Reshaping a minibinder against the acetolactate synthase small subunit

The target was the acetolactate synthase small subunit, or possibly one domain of it: MSSRHTLSVLVENKPGVLTRVSGLFSRRGFNIASLAVGVTENPAISRITLVVDGDEAPLEQLTKQLNKLINVIKIVELESETSVERKLMLVKVAATDANRTNVLQVVELFRVHVVDMVPDAVTIEATGSDSKLEALLIALEPYGIKEIVQSGTVGLQRGARSLSERVTHELQLGK

The starting design was a three-helix minibinder of 73 residues: SLFRRFRQTIKEKFGLSPEEVKEVMKDFVAKLAEALDDDDPFSDEEIEKIFEEFLKEIEKIMEEKAEEEEEDQ

Structure prediction before any mutation:
């Protein structure tokens, strides 16, 4: 049974770190469903958010290999019930004078935003979970979807706990 | 995906054409959009539960239509 895992990987913000992390996935043949990278609130630390389908490789082995990479500080798996995960999508929809109002009603229902409007198309910006974005696409399908672009997924644990603050504190104490 | 499986279920259970499946799915995702909490979105299990309840509503509606058609005759 395949499963989806979201990993939050904190790394030192140094040249070549992303190449080494992504290279491990390539060489091991793991299926990466999503990858996002950005600097954290600590400029010395970056976060790599990886969504991996578990069809062929055990997560434990992957995590052990990631921990062996130089500059990898911490790896945490985000659990859906205790984390917030979001993706951004831009979708261009065919819209005519006859159906534009209907498209805009979908925009209101899903609480998303129009970012461009021309006589025969509307471009919609949406953020949300995978299920919200897929449901939005299903609602828009009758009008004609012209093109889609999506970001990688990003995620954080809920609550007051901060993984990057704990790592920053450990680095300052010599850990 | 989860929604692809739902489409197939609707098609097989009710014997619907591709266009009819699209309309049913549009109704389902609209109902889901009304229930969605952007701060705490439903898990796949919660969405499946909502889908199963939605299927029961469709079955009830179709049974009522069949009974009404018999009574009108």

The site was mostly helical. The target's Leu109, Phe110, Ala135, Ile138, Ala139, Pro142 and Tyr143 formed a largely nonpolar surface, bordered by Ser131, Glu134 and Glu141. Beside it lay a basic patch of Arg86, Arg111 and Lys132, near Ser129. The binder laid its first two helices against the former and an acidic loop against the latter. Every residue named here with a number of 80 or above belongs to the target, and the rest belong to the binder.

All structures were computed, and every binding outcome is a prediction from a modeled interface, not a measurement.

1. When p.Lys26Gln/p.Val29Ala was introduced, predicted binding improved. Lys26, in the second helix, had only grazed the target's Pro142 and Tyr143. Gln26 rested against Ala139 and Pro142 and hydrogen-bonded to Tyr143 and the Ala139 backbone, as suits a neutral amide. Ala29 kept valine's contacts with Ala135, Ile138 and Ala139. The new bonds were a plausible cause, though neither change was tested alone. This became the current lead.

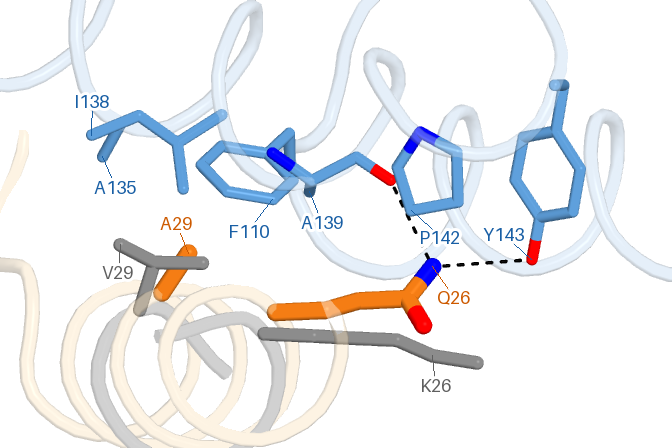
Changes p.Lys26Gln/p.Val29Ala near the target's Ile138, Ala139, Pro142 and Tyr143, with old side chains gray, new ones orange and target residues blue. These views use one predicted model apiece and draw its polar contacts as dashes; the discussion ignores those that don't recur across predictions.

2. Consider p.Asp38Lys/p.Phe51Gly, which sharply worsened predicted binding. Asp38 in the loop had formed salt bridges with the target's Arg111 and Lys132 and a backbone hydrogen bond to Arg86. The variant could not be placed reliably. Lysine may have been repelled by the basic patch, while replacing Phe51, which had no steady target contact, with glycine may have destabilized the third helix.

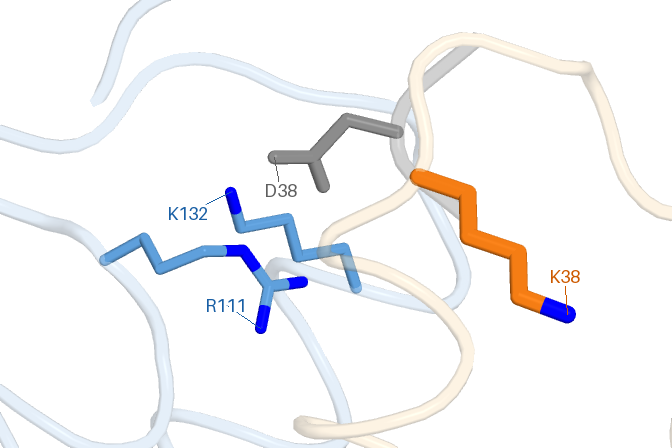
Change p.Asp38Lys beside the target's Arg111 and Lys132, with the variant laid onto the earlier pose.

3. The predicted outcome of p.Ala33Gly/p.Asp38Glu/p.Ile47Tyr was a large loss. Ala33 had nestled against the target's Leu109 and Phe110, and Ile47 had brushed Ser131. No dependable pose emerged, although Glu38 preserved the negative charge. Its extra length, the loss of Ala33's methyl group or the bulk of Tyr47 could each have been responsible.

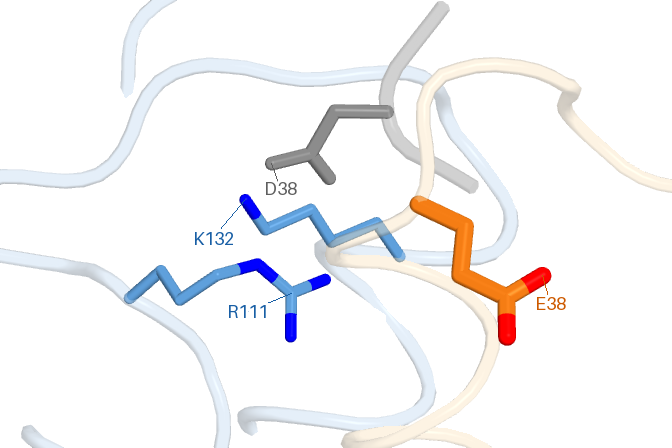
Change p.Asp38Glu beside the target's Arg111 and Lys132, with the variant laid onto the earlier pose.

4. With p.Phe3Leu/p.Gln26Trp/p.Leu36Asp in the binder, predicted binding weakened. Phe3, in the first helix, had lain against the target's Glu134 and Ile138, and Leu36 in the loop against Lys132. Both gave up nonpolar surface, and tryptophan was unlikely to reproduce Gln26's hydrogen bonds. The pose was too uncertain to apportion blame.

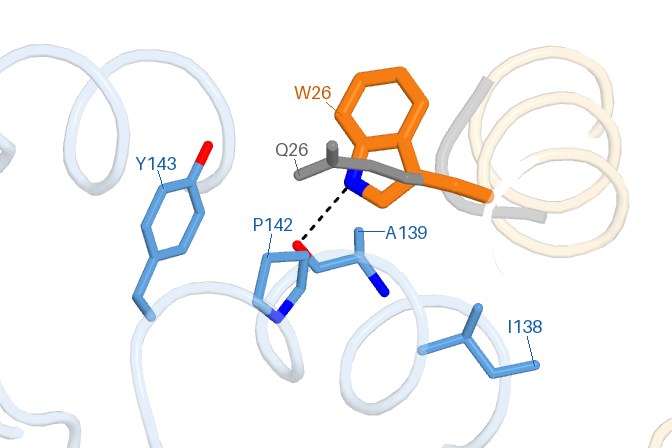
Change p.Gln26Trp near the target's Ile138, Ala139, Pro142 and Tyr143.

5. Consider p.Phe3Asn/p.Pro41Tyr, which left predicted binding much weaker. Small, polar asparagine seemed a poor substitute for the ring covering the target's Ile138, and tyrosine added bulk where Pro41 had met Ser129. With no trustworthy pose, both explanations remained guesses.

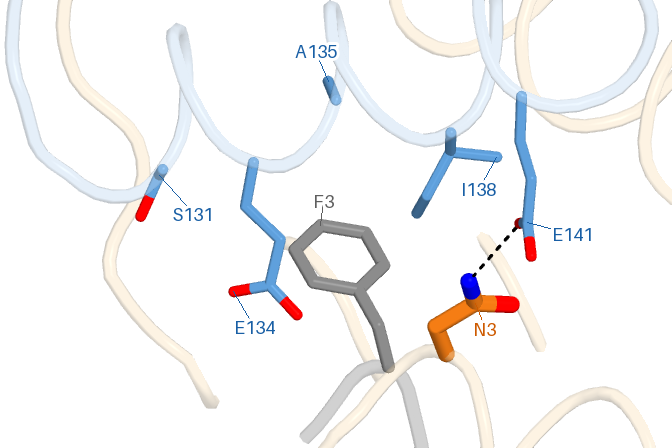
Change p.Phe3Asn near the target's Ser131, Glu134, Ala135 and Ile138.

6. The outcome of p.Pro41Glu/p.Ala66Gly was a predicted improvement. Where proline had simply leaned on the target's Ser129, Glu41 formed salt bridges with Arg86 and Arg158. Asp40 took over the Lys132 bridge from Asp38, and the backbone bonds from Asp38 to Arg86 and Asp39 to Arg158 disappeared. Position 66 stayed clear of the target, making the new acid the likelier contributor. Both changes entered the lead.

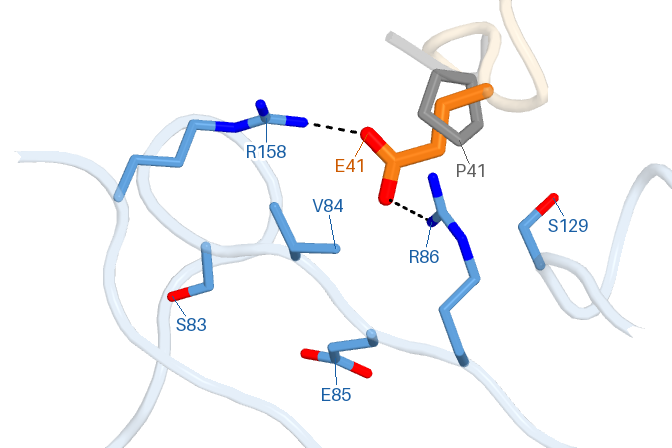
Change p.Pro41Glu near the target's Arg86, Ser129 and Arg158.

7. When p.Gln26Trp/p.Glu34Ile/p.Asp40Glu was introduced, predicted binding fell steeply. Glu34 had only skimmed the target's Leu109, while Asp40 had bonded to Ser129 and Lys132. As before, a design with Trp26 had no reliable pose, hinting that the large ring fitted poorly beside Pro142 and Tyr143, though other changes accompanied it both times.

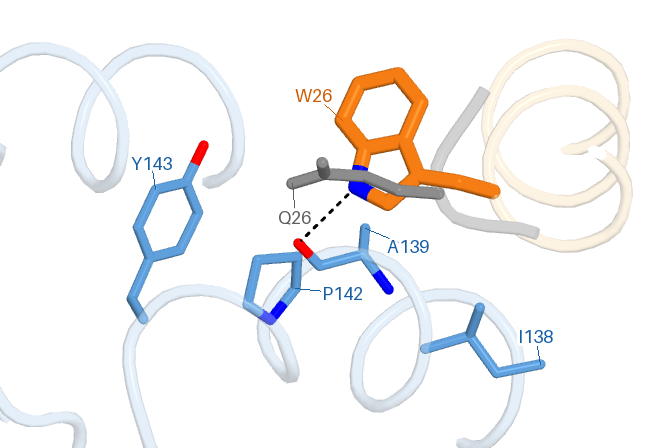
Change p.Gln26Trp beside the target's Ala139, Pro142 and Tyr143.

8. Consider p.Ala30Leu, which greatly improved predicted binding. Ala30, in the second helix, had just reached the target's Leu109. Leucine extended to Val106, Phe110 and Ala139 as well, and the binder's Lys22 settled against Glu141. Leu30's contacts were all light, but it probably filled a nonpolar gap. As the only change, it earned the credit and joined the lead.

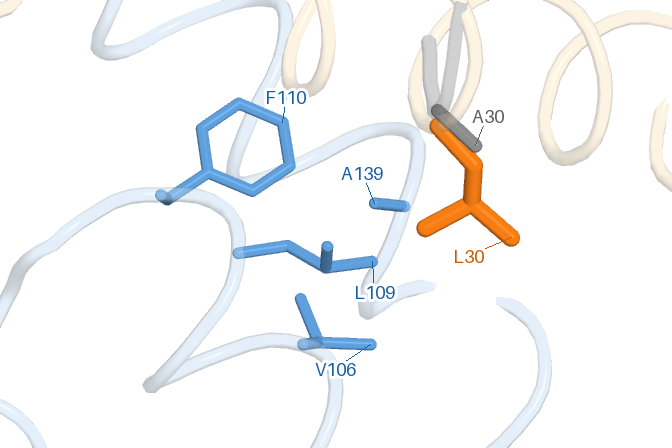
Change p.Ala30Leu among the target's Val106, Leu109, Phe110 and Ala139.

9. The predicted outcome of p.Phe3Tyr/p.Asp40Gly was a large loss. The binder shifted: Tyr3 left the target's Ser131 and Ala135 for Leu137 and a hydrogen bond to Glu141. Gly40 lacked the Arg111 salt bridge that Asp40 made in the current lead. Leu2 and Phe6 gained contact with Ile138, but Gln26 lost Ala139 and Lys22 lost Glu141, suggesting that the second helix had been unseated.

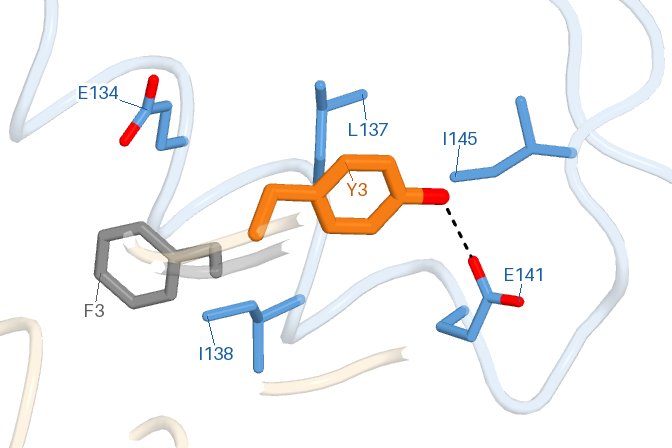
Change p.Phe3Tyr near the target's Glu134, Leu137, Ile138 and Glu141, with the old binder laid onto the new pose.

10. With p.Phe3Leu/p.Glu41Ile in the binder, predicted binding weakened. Leu3 kept most of phenylalanine's contacts but missed the target's Ser131. Glu41 had made a salt bridge with Arg86 and hydrogen bonds to Ser129, whereas Ile41 merely grazed Arg158. Losing those polar links seemed the greater cost.

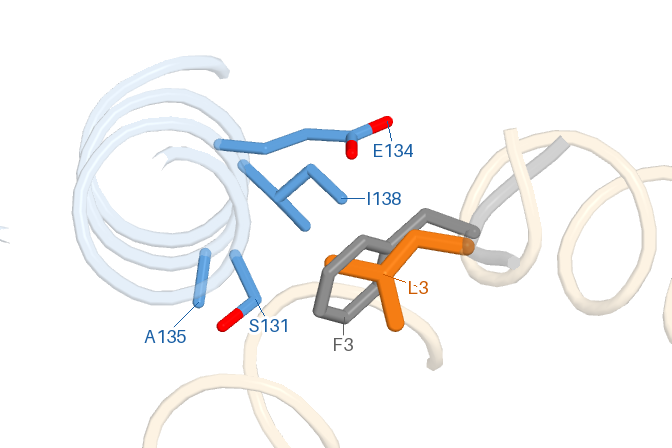
Change p.Phe3Leu near the target's Ser131, Glu134, Ala135 and Ile138.

11. Consider p.Asp37Trp/p.Asp40Tyr, which markedly worsened predicted binding. Both aspartates had held the target's Arg111, Asp37 through a backbone bond and Asp40 through a salt bridge. Trp37 lay against Lys132 instead, Tyr40 hardly reached Arg158, and Glu41 lost Arg86. The bulky rings apparently disrupted the loop's fit.

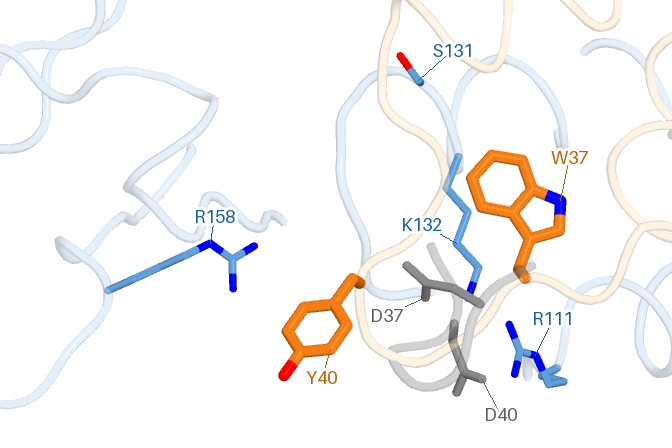
Changes p.Asp37Trp/p.Asp40Tyr near the target's Arg111, Lys132 and Arg158.

12. The outcome of p.Asp40Tyr/p.Glu41Gln was a steep predicted decline. Tyr40 gave up the target's Arg111 for Ser129 and Lys132. Neutral Gln41 traded the Arg86 salt bridge for a hydrogen bond and left Ser129 for the backbone of Ser80 and Ser83. Asp39 picked up bridges to Arg86 and Arg158, apparently without making up for the rearrangement.

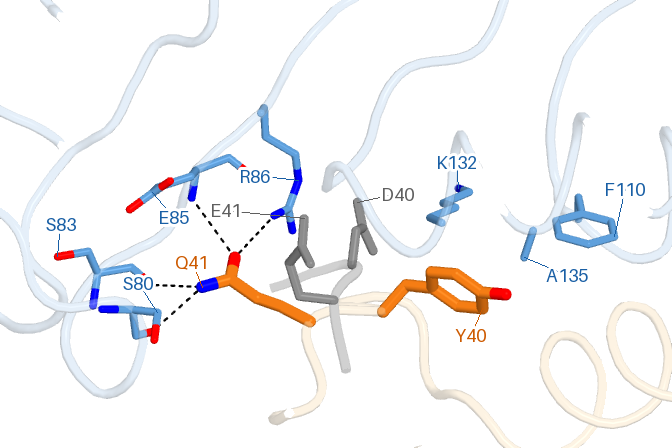
Changes p.Asp40Tyr/p.Glu41Gln near the target's Ser80, Ser83, Arg86 and Lys132, with the old binder laid onto the new pose.

13. When p.Arg7Val/p.Glu41Leu was introduced, predicted binding became much weaker. Val7 lost arginine's faint contacts with the target's Ile138 and Glu141. Leu41 only brushed Arg86, with a side chain unable to form salt bridges or hydrogen bonds. That likely outweighed a new backbone bond from Leu36 to Arg111.

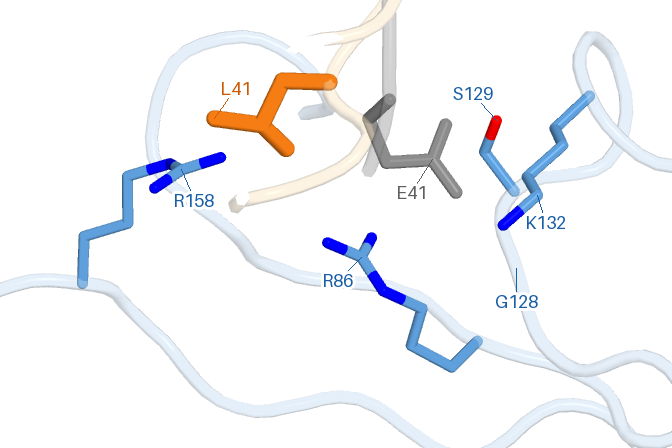
Change p.Glu41Leu near the target's Arg86, Ser129 and Lys132.

14. Consider p.Phe3Tyr/p.Glu23Leu/p.Asp40Gly, which improved predicted binding. Glu23 had made no steady contact, but Leu23 rested on the target's Pro142. Tyr3 kept phenylalanine's contacts and added a hydrogen bond to the Ser131 backbone. Gly40 lost Arg111 but kept its backbone bond to Lys132, and Leu36 gained one to Arg111. Only Leu23 separated this design from design 9, so it made the difference in this background, perhaps by holding the second helix in place. All three changes entered the lead.

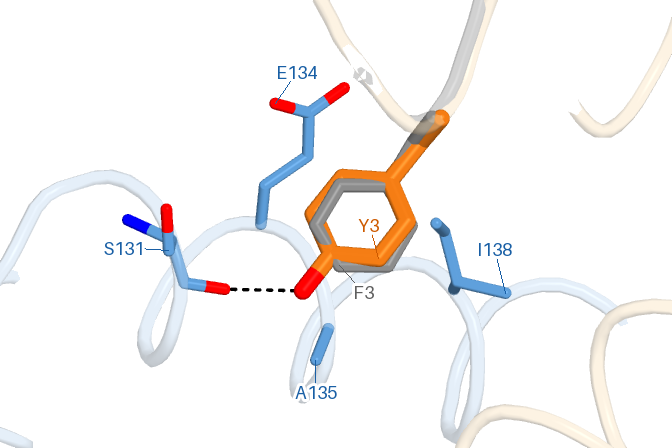
Change p.Phe3Tyr beside the target's Ser131, Glu134, Ala135 and Ile138.

15. The predicted outcome of p.Asp37Tyr/p.Glu41Asn was a large loss. Asn41 preserved the hydrogen bonds to the target's Ser129 but lacked the charge for the Arg86 bridge. Tyr37 lost the backbone bond to Arg111, and Leu36 came away from Phe110 and Arg111. The loop seemed to have loosened at both ends.

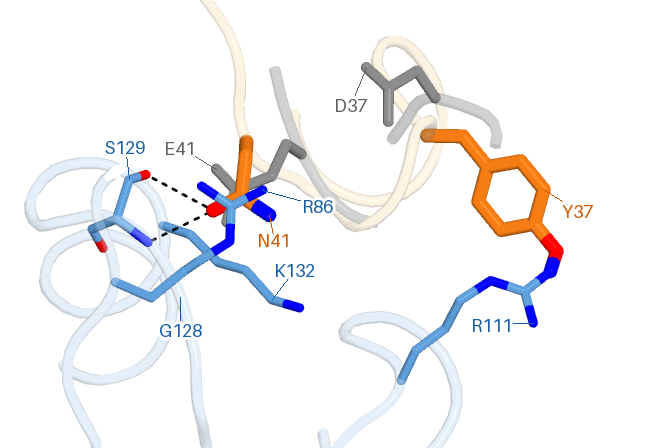
Changes p.Asp37Tyr/p.Glu41Asn near the target's Arg86, Arg111, Ser129 and Lys132.

16. With p.Met25Leu/p.Leu30Tyr/p.Glu41Asp in the binder, predicted binding dropped sharply. Leu25 still met the target's Ile138, Asp41 kept the bonds to Arg86 and Ser129, and Tyr30 added a hydrogen bond to Tyr143 while losing Phe110. These contacts explained little. Elsewhere, Lys22 replaced Arg7 in bridging to Glu141, and both Lys22 and Leu23 left Pro142, so the larger Tyr30 may have nudged the helix away.

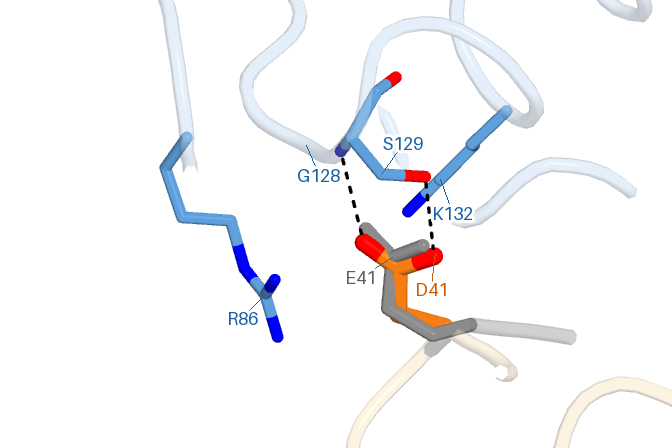
Change p.Glu41Asp near the target's Arg86, Ser129 and Lys132.

17. Consider p.Leu36Glu/p.Asp44Pro, which made predicted binding far weaker. Leu36 had lain against the target's Phe110 and Arg111, whereas Glu36 scarcely reached Arg111 despite its complementary charge. Pro44, in the third helix, lost aspartate's hydrogen bond to Ser131. Asp37, Gly40 and Glu41 also shed contacts, suggesting that one or both of the replaced residues had braced the loop.

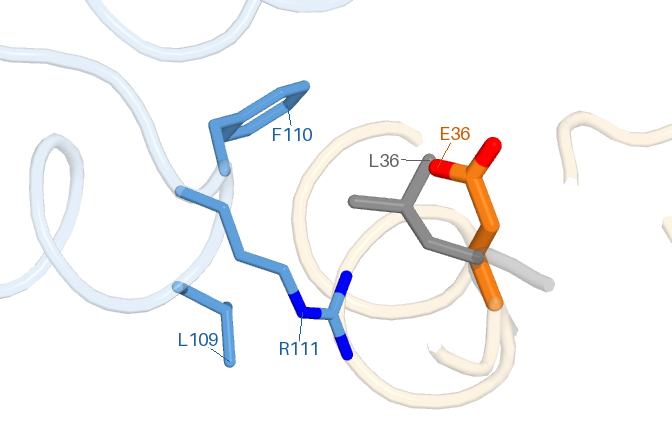
Change p.Leu36Glu near the target's Leu109, Phe110 and Arg111.

18. The outcome of p.Leu30Ala/p.Leu36Thr was a large predicted loss. Ala30 undid the change from design 8, retaining only a light touch on the target's Leu109. The shorter, more polar Thr36 lost Phe110, and the backbone bonds from Asp37 to Arg111 and Gly40 to Lys132 vanished. Both leucines had probably helped cover this nonpolar surface.

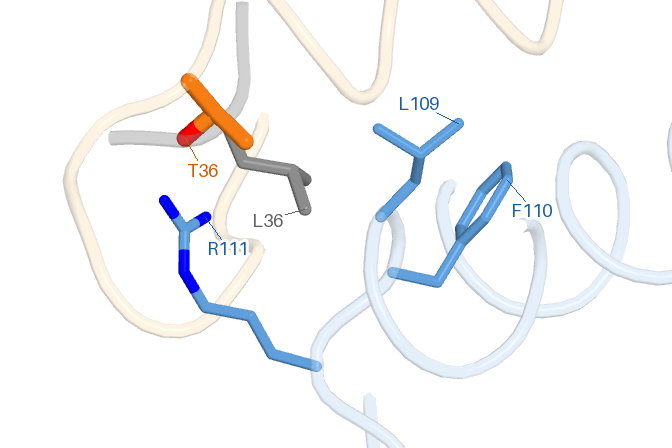
Change p.Leu36Thr near the target's Leu109, Phe110 and Arg111.

The best overall was design 14, with a confidently modeled interface and far better predicted binding than the start. It carried p.Phe3Tyr/p.Glu23Leu/p.Lys26Gln/p.Val29Ala/p.Ala30Leu/p.Asp40Gly/p.Pro41Glu/p.Ala66Gly.

Its sequence was: SLYRRFRQTIKEKFGLSPEEVKLVMQDFALKLAEALDDDGEFSDEEIEKIFEEFLKEIEKIMEEKGEEEEEDQ

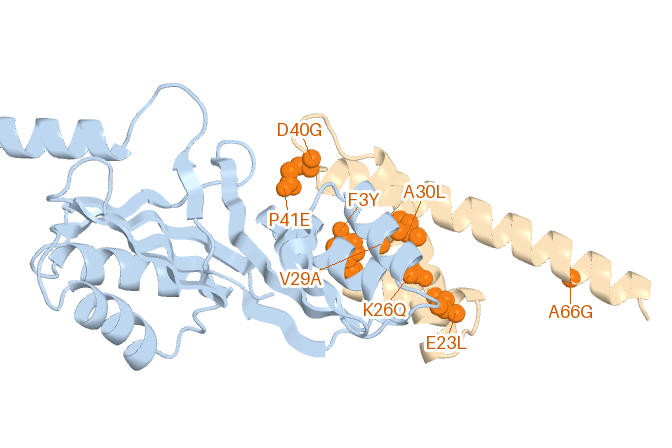
The final complex, with the target pale blue, the binder pale orange and side chains that differ from the start as orange spheres.

For this target, the predictions favored a second helix fitted closely to the nonpolar surface: leucine at binder position 30 toward the target's Leu109 and Phe110, leucine at 23 on Pro142, and glutamine at 26 bonding to Ala139 and Tyr143, with alanines at 29 and 33. They favored an aromatic ring at 3 over Ile138, although tyrosine there, paired with Gly40, helped only alongside Leu23. In the loop, they favored leucine at 36 against Phe110, backbone bonds to Arg111 and Lys132, and glutamate at 41 engaging Arg86 and Ser129.

The predictions disfavored designs with large rings at 26, 30, 37 or 40, polar residues at 36, or any replacement tried for Asp38 or Glu41. Those changes always came with others, so they are cautions rather than isolated effects.